# Fitting a minibinder to an acyl-CoA thioesterase

Our target is an acyl-CoA thioesterase from Alphaproteobacteria: MDLTATQAQATGQEITLRTIAMPEDTNPAGDIFGGWLLSQMDLAAFARSSEFCGHRTVTAAVREMTFRKPVKVGDTVLIHTSIVKTGRTSMTLQVEAWRRHRQTAPEKVTEGIFIMVAVDDDGQPRPLNLREAAAAESV

Our starting binder has 67 residues: MTFTEAELEAMAAASGARIIKPPPTGPILLEFPEVDEDDDREKEYVLFFVRDPDGRYRLVAFIVFER

Folding the sequences together gives this model.
Amino acid sequence: MDLTATQAQATGQEITLRTIAMPEDTNPAGDIFGGWLLSQMDLAAFARSSEFCGHRTVTAAVREMTFRKPVKVGDTVLIHTSIVKTGRTSMTLQVEAWRRHRQTAPEKVTEGIFIMVAVDDDGQPRPLNLREAAAAESV
Amino acid sequence: MTFTEAELEAMAAASGARIIKPPPTGPILLEFPEVDEDDDREKEYVLFFVRDPDGRYRLVAFIVFER
Repeated sequence: MDLTATQAQATGQEITLRTIAMPEDTNPAGDIFGGWLLSQMDLAAFARSSEFCGHRTVTAAVREMTFRKPVKVGDTVLIHTSIVKTGRTSMTLQVEAWRRHRQTAPEKVTEGIFIMVAVDDDGQPRPLNLREAAAAESV
Repeated sequence: MTFTEAELEAMAAASGARIIKPPPTGPILLEFPEVDEDDDREKEYVLFFVRDPDGRYRLVAFIVFER
């Protein structure tokens, strides 16, 4: 397995979460609650970061959130993530929410920066140790 | 400044905010109803709280959604 290709795939932008906005996630006018959208972005950041480092992760910070467009009931919501930076215990993710409304091309509706931290079973920060994990699996 | 989950629930109940707890055990979001503005009725305010190792919650973002 090419470690460079695997590392690029693990850090590059990709669809991490695909879901459909449901009526219970909307106000009576059919507009999606912003909190629901943020919760989906957080779940995608968790999924991407935990898969990347092989450990449970927690959200330590959320920065630079922008809102561009609303989401409606029945829209397909696509959450893209990319790992843009790593530290000793942390991963900085660019997280983007996109909507696909009926037959139109997907449109970015929200984006932000999520700082995810790898944690042990006691919830304490732990080193990522990415190279060791990759080596153990590639034999 | 940190809060317990019960304190956040009490804040939501007192203010009419919607509380959201994304699985797995992680952040708590408080989504506040629109405030009365001159010509702007479609704002949503979301407070994003992350869970610290001691189980208390810390505010890390304040997000405004406009229509």

Let's look at the site. A target helix begins at Gly34 and Gly35, just past Phe33, and continues through Leu38, Asp42 and Phe46. Alongside lie a strand carrying Thr59 and Val62 and a loop carrying Met65 and Phe67. The binder covers this surface with four strands.

All the structures and outcomes here come from computation, with nothing measured at the bench. We compare each candidate with the parent sequence, the best design so far, and carry its changes forward only if it does better.

## The binder's sheet and adjoining loop

We begin with A61E/I63V, and predicted engagement with the target fades. In the parent sequence, Ala61 grazes target Val62, while Ile63 rests against target Leu38 and Met65. The candidate cannot be placed reliably, but adding charge and removing bulk may both suit this greasy patch poorly.

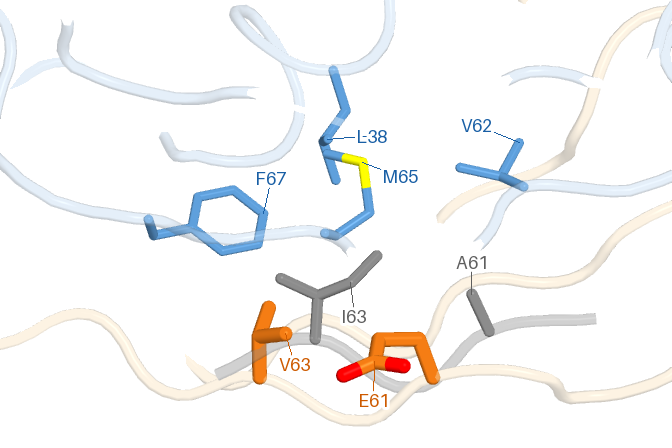
A61E/I63V near target Leu38, Val62 and Met65, with old side chains gray, new ones orange and target residues blue. In every panel, a dashed line is a polar contact in that particular model; the text counts only contacts that most of the models share.

Versus the parent sequence, T25S is predicted to be about as good a binder. Binder Thr25, in a loop, only brushes target Arg56, and the serine version has no dependable pose to inspect.

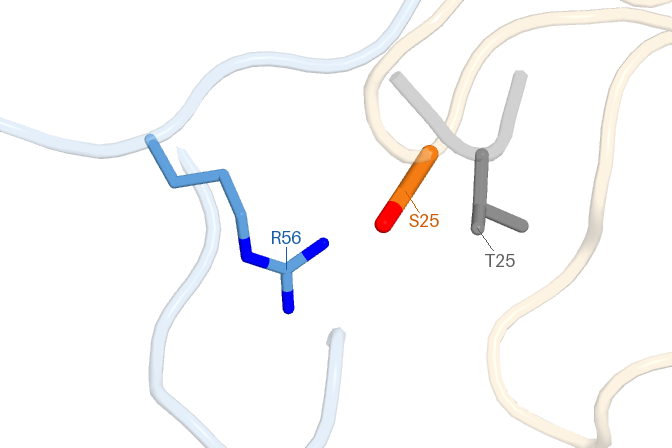
T25S beside target Arg56.

I20A/F48S/E66S against the parent sequence: weaker, by prediction. Binder Ile20 covers target Gly35, Phe48 meets target Thr59, Val62 and Phe114, and Glu66 skims target Phe67. The new arrangement is uncertain, though shrinking two large hydrophobic residues plausibly costs packing.

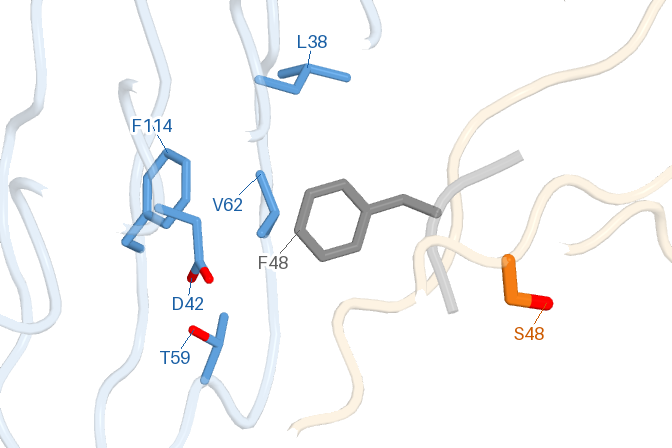
F48S among target Thr59, Val62 and Phe114.

L29Y appears to impair modelled binding. Binder Leu29 sits against Leu38 on the target helix. We have no trustworthy placement for the tyrosine, but its larger, polar-tipped ring may not fit there.

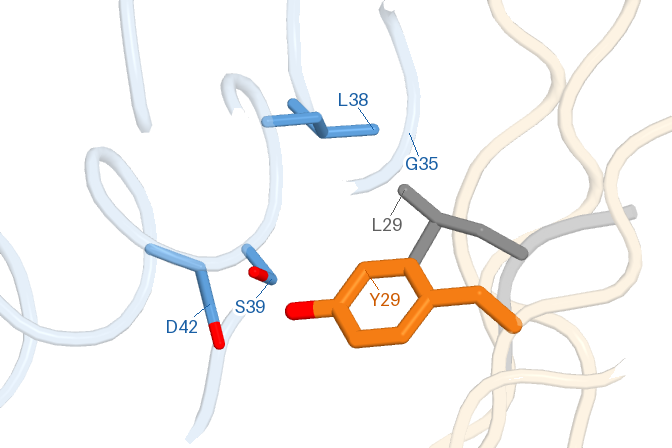
L29Y facing target Leu38, Ser39 and Asp42.

For the complex, P27A/F65Y/E66N is expected to reduce affinity. Binder Pro27 lies against target Asp42, and Phe65 against target Gly34, Leu38 and Phe67, with Glu66 hardly involved. Without a clear pose, we cannot assign the loss to any one change.

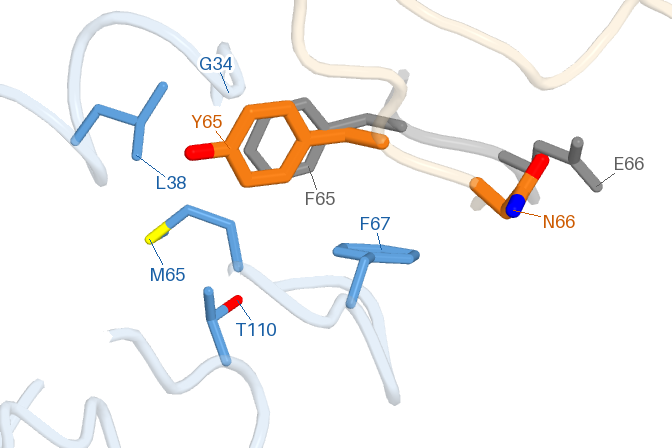
F65Y/E66N laid onto the parent pose, near target Gly34, Leu38 and Phe67.

R18M/E31K/V60N in the binder weakens predicted binding. Binder Arg18 and Glu31 both lean on target Phe33, while Val60 lightly meets the target strand. Reversing a charge near the start of the helix could be costly, but the candidate's geometry is unresolved.

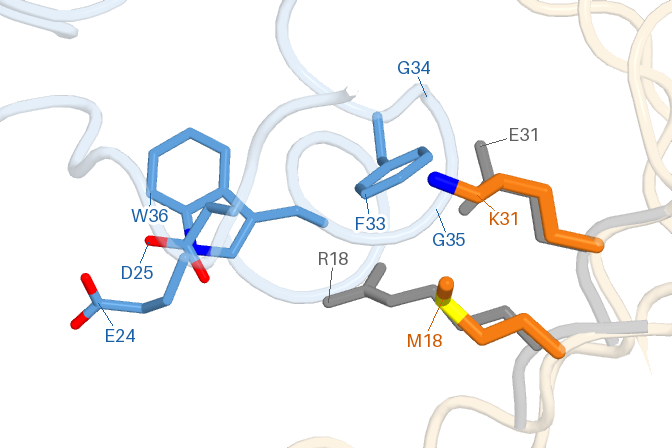
R18M/E31K laid onto the parent pose, around target Glu24, Phe33 and Gly35.

## Along and beside the target helix

With P22R/L29I/P33L, modelled engagement intensifies. Where binder Pro22 touched target Ser39, Arg22 forms a salt bridge with target Asp42 and lies against Leu43. Binder Ile29 keeps target Leu38 and adds Ser39, and Leu33 reaches target Phe33, where proline had no lasting contact. Some packing elsewhere is lost, and we cannot divide the credit. All three changes enter the parent sequence.

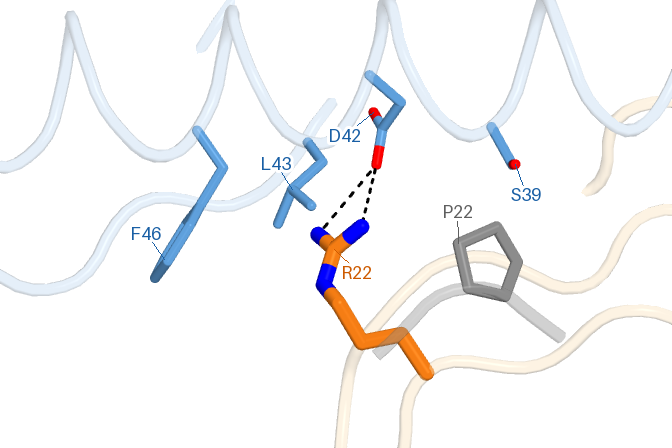
P22R alongside target Ser39, Asp42, Leu43 and Phe46.

Versus this new parent sequence, E31D is predicted to be the stronger binder. Both acids hydrogen-bond to the backbone of target Gly35 and touch Phe33, but aspartate also nestles against Gly35. The start of a helix exposes backbone NH groups that welcome a carboxylate, and the shorter side chain may fit them more snugly. We keep it.

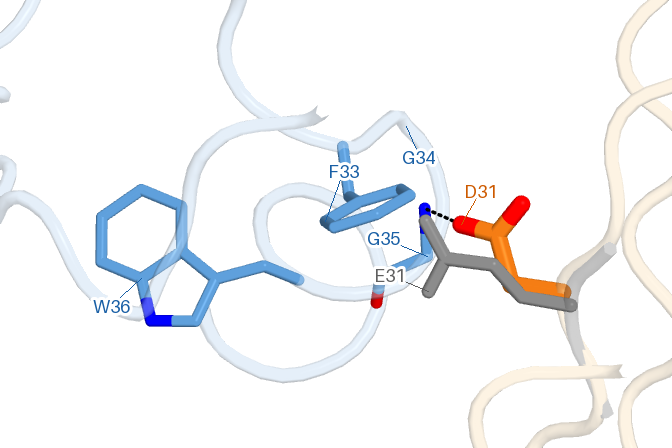
E31D at target Phe33, Gly34 and Gly35.

T25S against the current parent sequence: stronger, as computed. Here binder Thr25 has no stable partner, whereas Ser25 hydrogen-bonds to target Arg56, and binder Arg22 gains contact with target Phe46. Notice that this same change was neutral earlier, so its value seems to depend on the surrounding sequence. Ser25 stays.

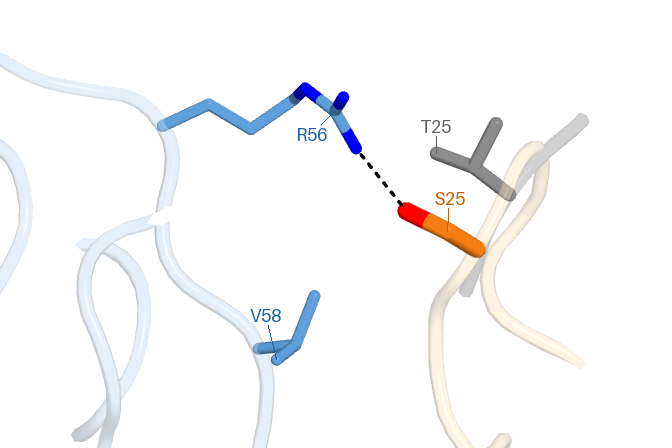
T25S near target Arg56 and Val58.

## Around the target's glycine pair

V46I appears to have little effect on predicted binding. Binder Val46 already covers target Gly34 and Gly35. Isoleucine also reaches target Phe67, but binder Asp31 and Phe65 lose their packing against the glycines, perhaps cancelling the gain.

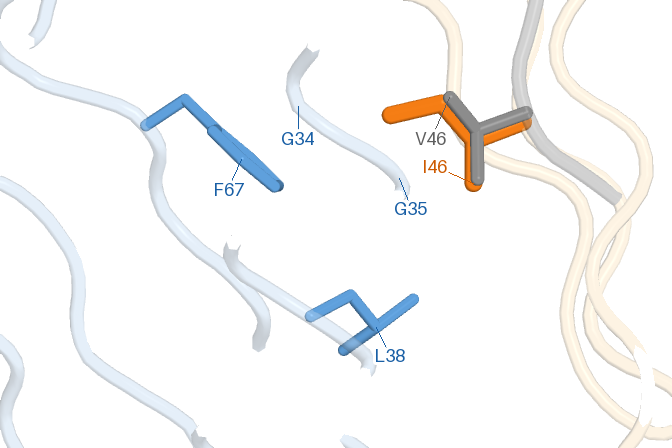
V46I among target Gly34, Gly35 and Phe67.

In the modelled complex, F65Y is roughly affinity-neutral. Either ring contacts target Phe67, although tyrosine gives up target Gly34. Its added hydroxyl finds no hydrogen bond across the interface, and we stay with phenylalanine.

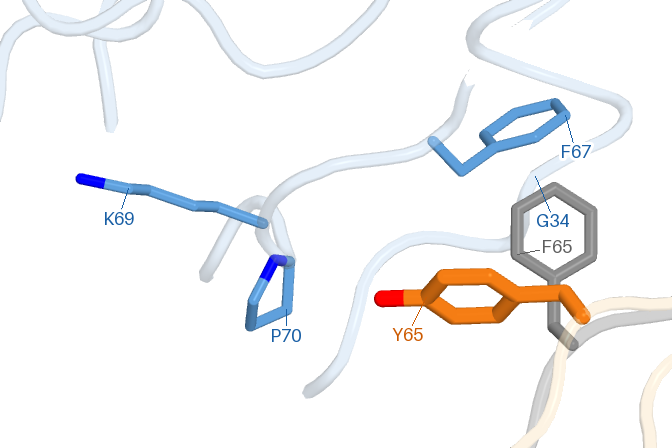
F65Y near target Gly34, Phe67 and Pro70.

Putting R22S/D31E into the binder weakens computed binding. Binder Ser22 hydrogen-bonds to target Asp42, but the salt bridge is gone, as is arginine's reach to target Leu43 and Phe46. Binder Glu31 keeps its hydrogen bond while losing close packing with target Gly35. New contacts from binder Pro24 and Ser25 apparently do not compensate.

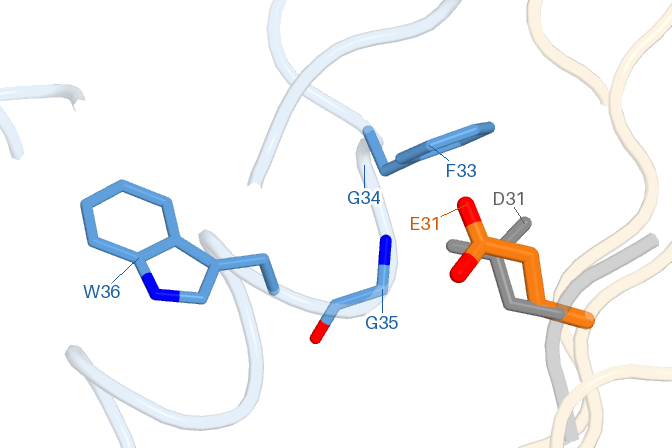
D31E beside target Phe33, Gly34 and Gly35.

With D31E/E44I/F48H, predicted engagement fades sharply, and no reliable pose emerges. Besides lengthening binder Asp31, this removes the Glu44 carboxylate that bonds to the backbone of target Gly34. It also puts a more polar ring where binder Phe48 meets target Leu38, Asp42, Thr59 and Val62. Each could contribute.

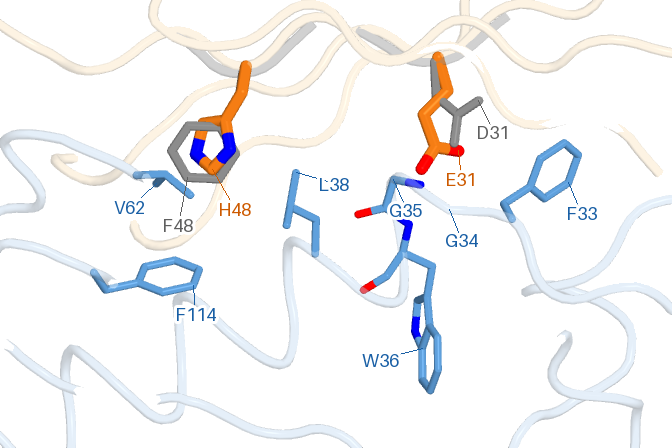
D31E/F48H laid onto the parent pose, with target Gly35, Leu38 and Val62.

## The target's Phe33 loop

Versus the parent sequence, R18I/E44D/R67K is expected to bind about equally well. Binder Ile18 still touches target Phe33. Asp44 loses that ring but preserves the hydrogen bond to target Gly34. Binder Lys67 rests against target Asp31, replacing arginine's hydrogen bond to the backbone of target Ile32.

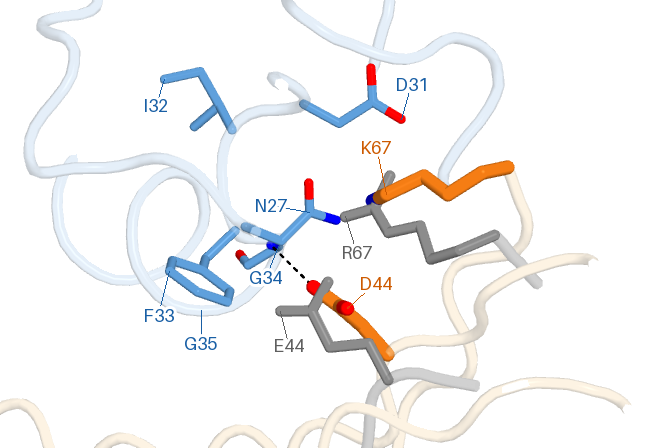
E44D/R67K near target Asp31, Ile32 and Gly34.

R67A against the parent sequence: about equivalent, by prediction. Alanine drops the hydrogen bond to target Ile32 and makes no lasting contact of its own. That bond, at the very end of the binder, may be worth little.

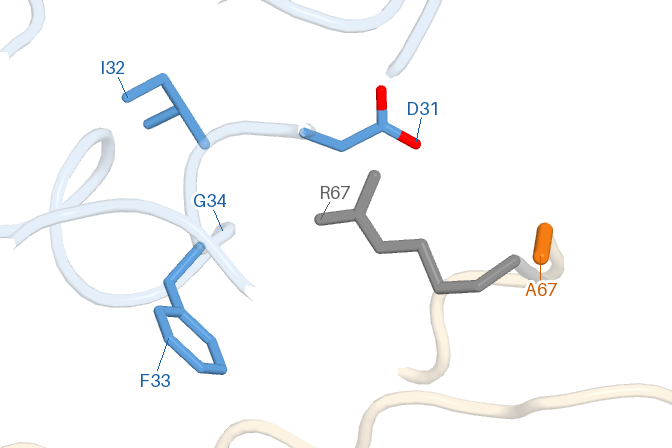
R67A beside target Asp31 and Ile32.

R67N appears to leave modelled binding essentially unchanged. Asparagine can form hydrogen bonds, yet it finds no steady target partner here. This supports reading position 67 as tolerant, and arginine remains by default.

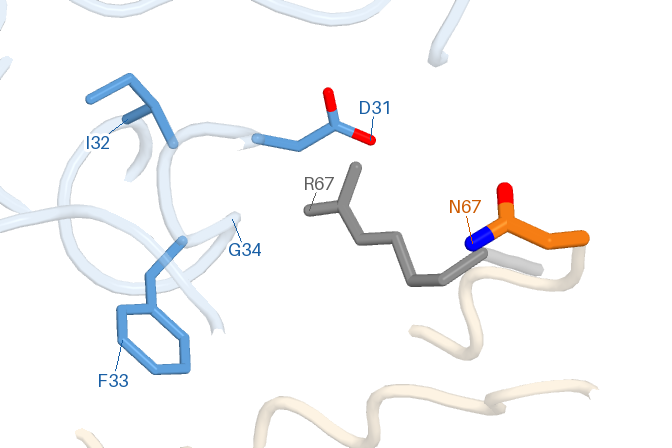
R67N beside target Asp31 and Ile32.

For the complex, E44Q is predicted to be an affinity-reducing change. Glutamine keeps the contact with target Phe33 but loses the backbone hydrogen bond to Gly34. Since the two side chains are nearly the same size, and aspartate preserved that bond, we can infer that the negative charge matters.

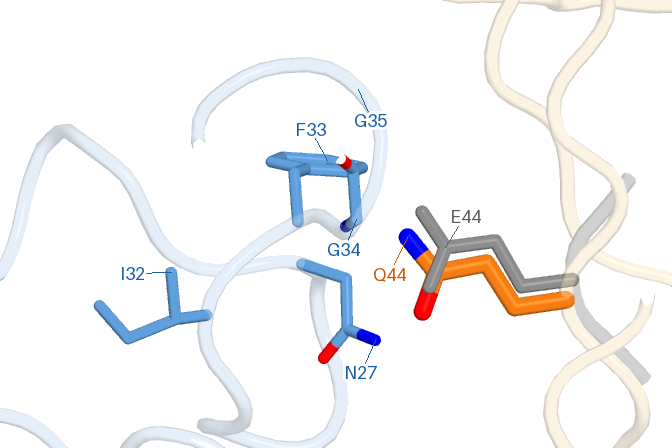
E44Q at target Phe33, Gly34 and Gly35.

## The patch around target Leu38

R18K/I19L/F48L in the binder leaves predicted binding about as it is. Binder Lys18 touches target Phe33 and hydrogen-bonds to the backbone of Glu24, while position 19 stays out of steady contact. Leu48 only grazes the residues that phenylalanine pressed against. Leucine may suffice, or new contacts from binder Ala61 and Ile63 may offset a loss.

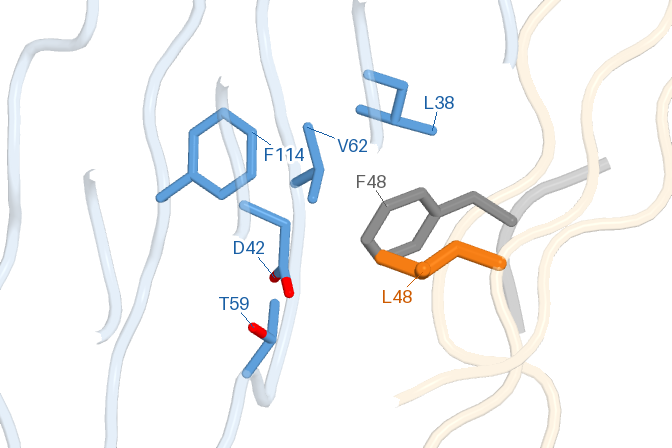
F48L among target Leu38, Asp42, Thr59 and Val62.

With A61L/I63V, computed engagement intensifies. Binder Ala61 has no consistent contact, whereas Leu61 reaches target Leu38 and Met65. Binder Val63 releases target Met65 but holds Phe67, and the backbone of binder Pro53 gains a hydrogen bond to target Gln124. Recall that I63V fared worse when paired with glutamate at 61. That suggests a hydrophobic preference there, although the parent sequence differed. We keep both changes.

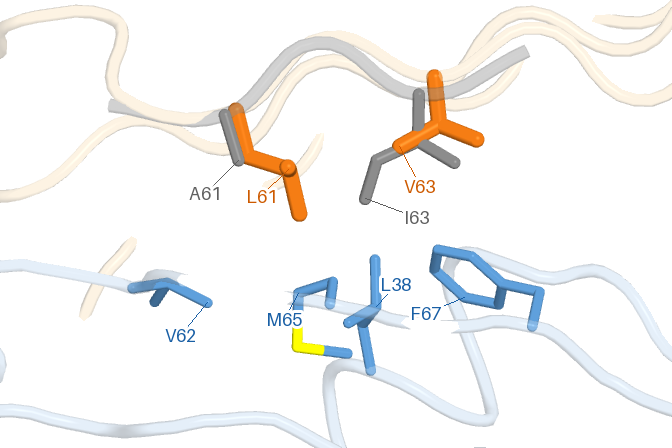
A61L/I63V facing target Leu38, Met65 and Phe67.

## The whole interface

That candidate is the best overall, and it is predicted to bind far better than the start. It carries P22R/T25S/L29I/E31D/P33L/A61L/I63V.

Here is its sequence: MTFTEAELEAMAAASGARIIKRPPSGPIILDFLEVDEDDDREKEYVLFFVRDPDGRYRLVLFVVFER

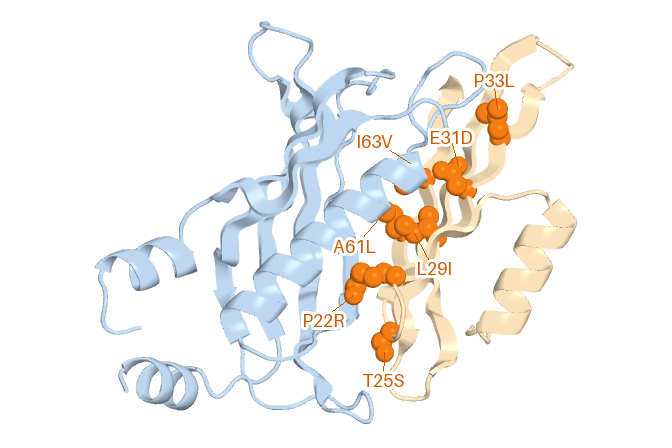
The final complex, with the target pale blue, the binder pale orange and side chains that differ from the start as orange spheres.

So what does this target want? At the start of its helix, the predictions favor two binder acids: Asp31 for the backbone of target Gly35, and a carboxylate at binder position 44 for target Gly34. Farther along, they favor binder Ser25 beside target Arg56 and binder Arg22 opposite target Asp42, though the arginine was never tested alone.

Around those polar contacts, they favor a closely fitted hydrophobic face. Binder Ile29, Phe48 and Leu61 gather around target Leu38, binder Leu33 covers target Phe33, and binder Val63 and Phe65 meet target Phe67. Much of this evidence comes from grouped changes. Binder position 67 looks free to vary, and positions 18, 46 and 65 accept some substitution.

Finally, the predictions argue against tyrosine at binder position 29 and against neutralizing the acid at 44. More tentatively, since these came in combinations, they disfavor lysine at 31, serine at 22, polar residues at 48 and glutamate at 61.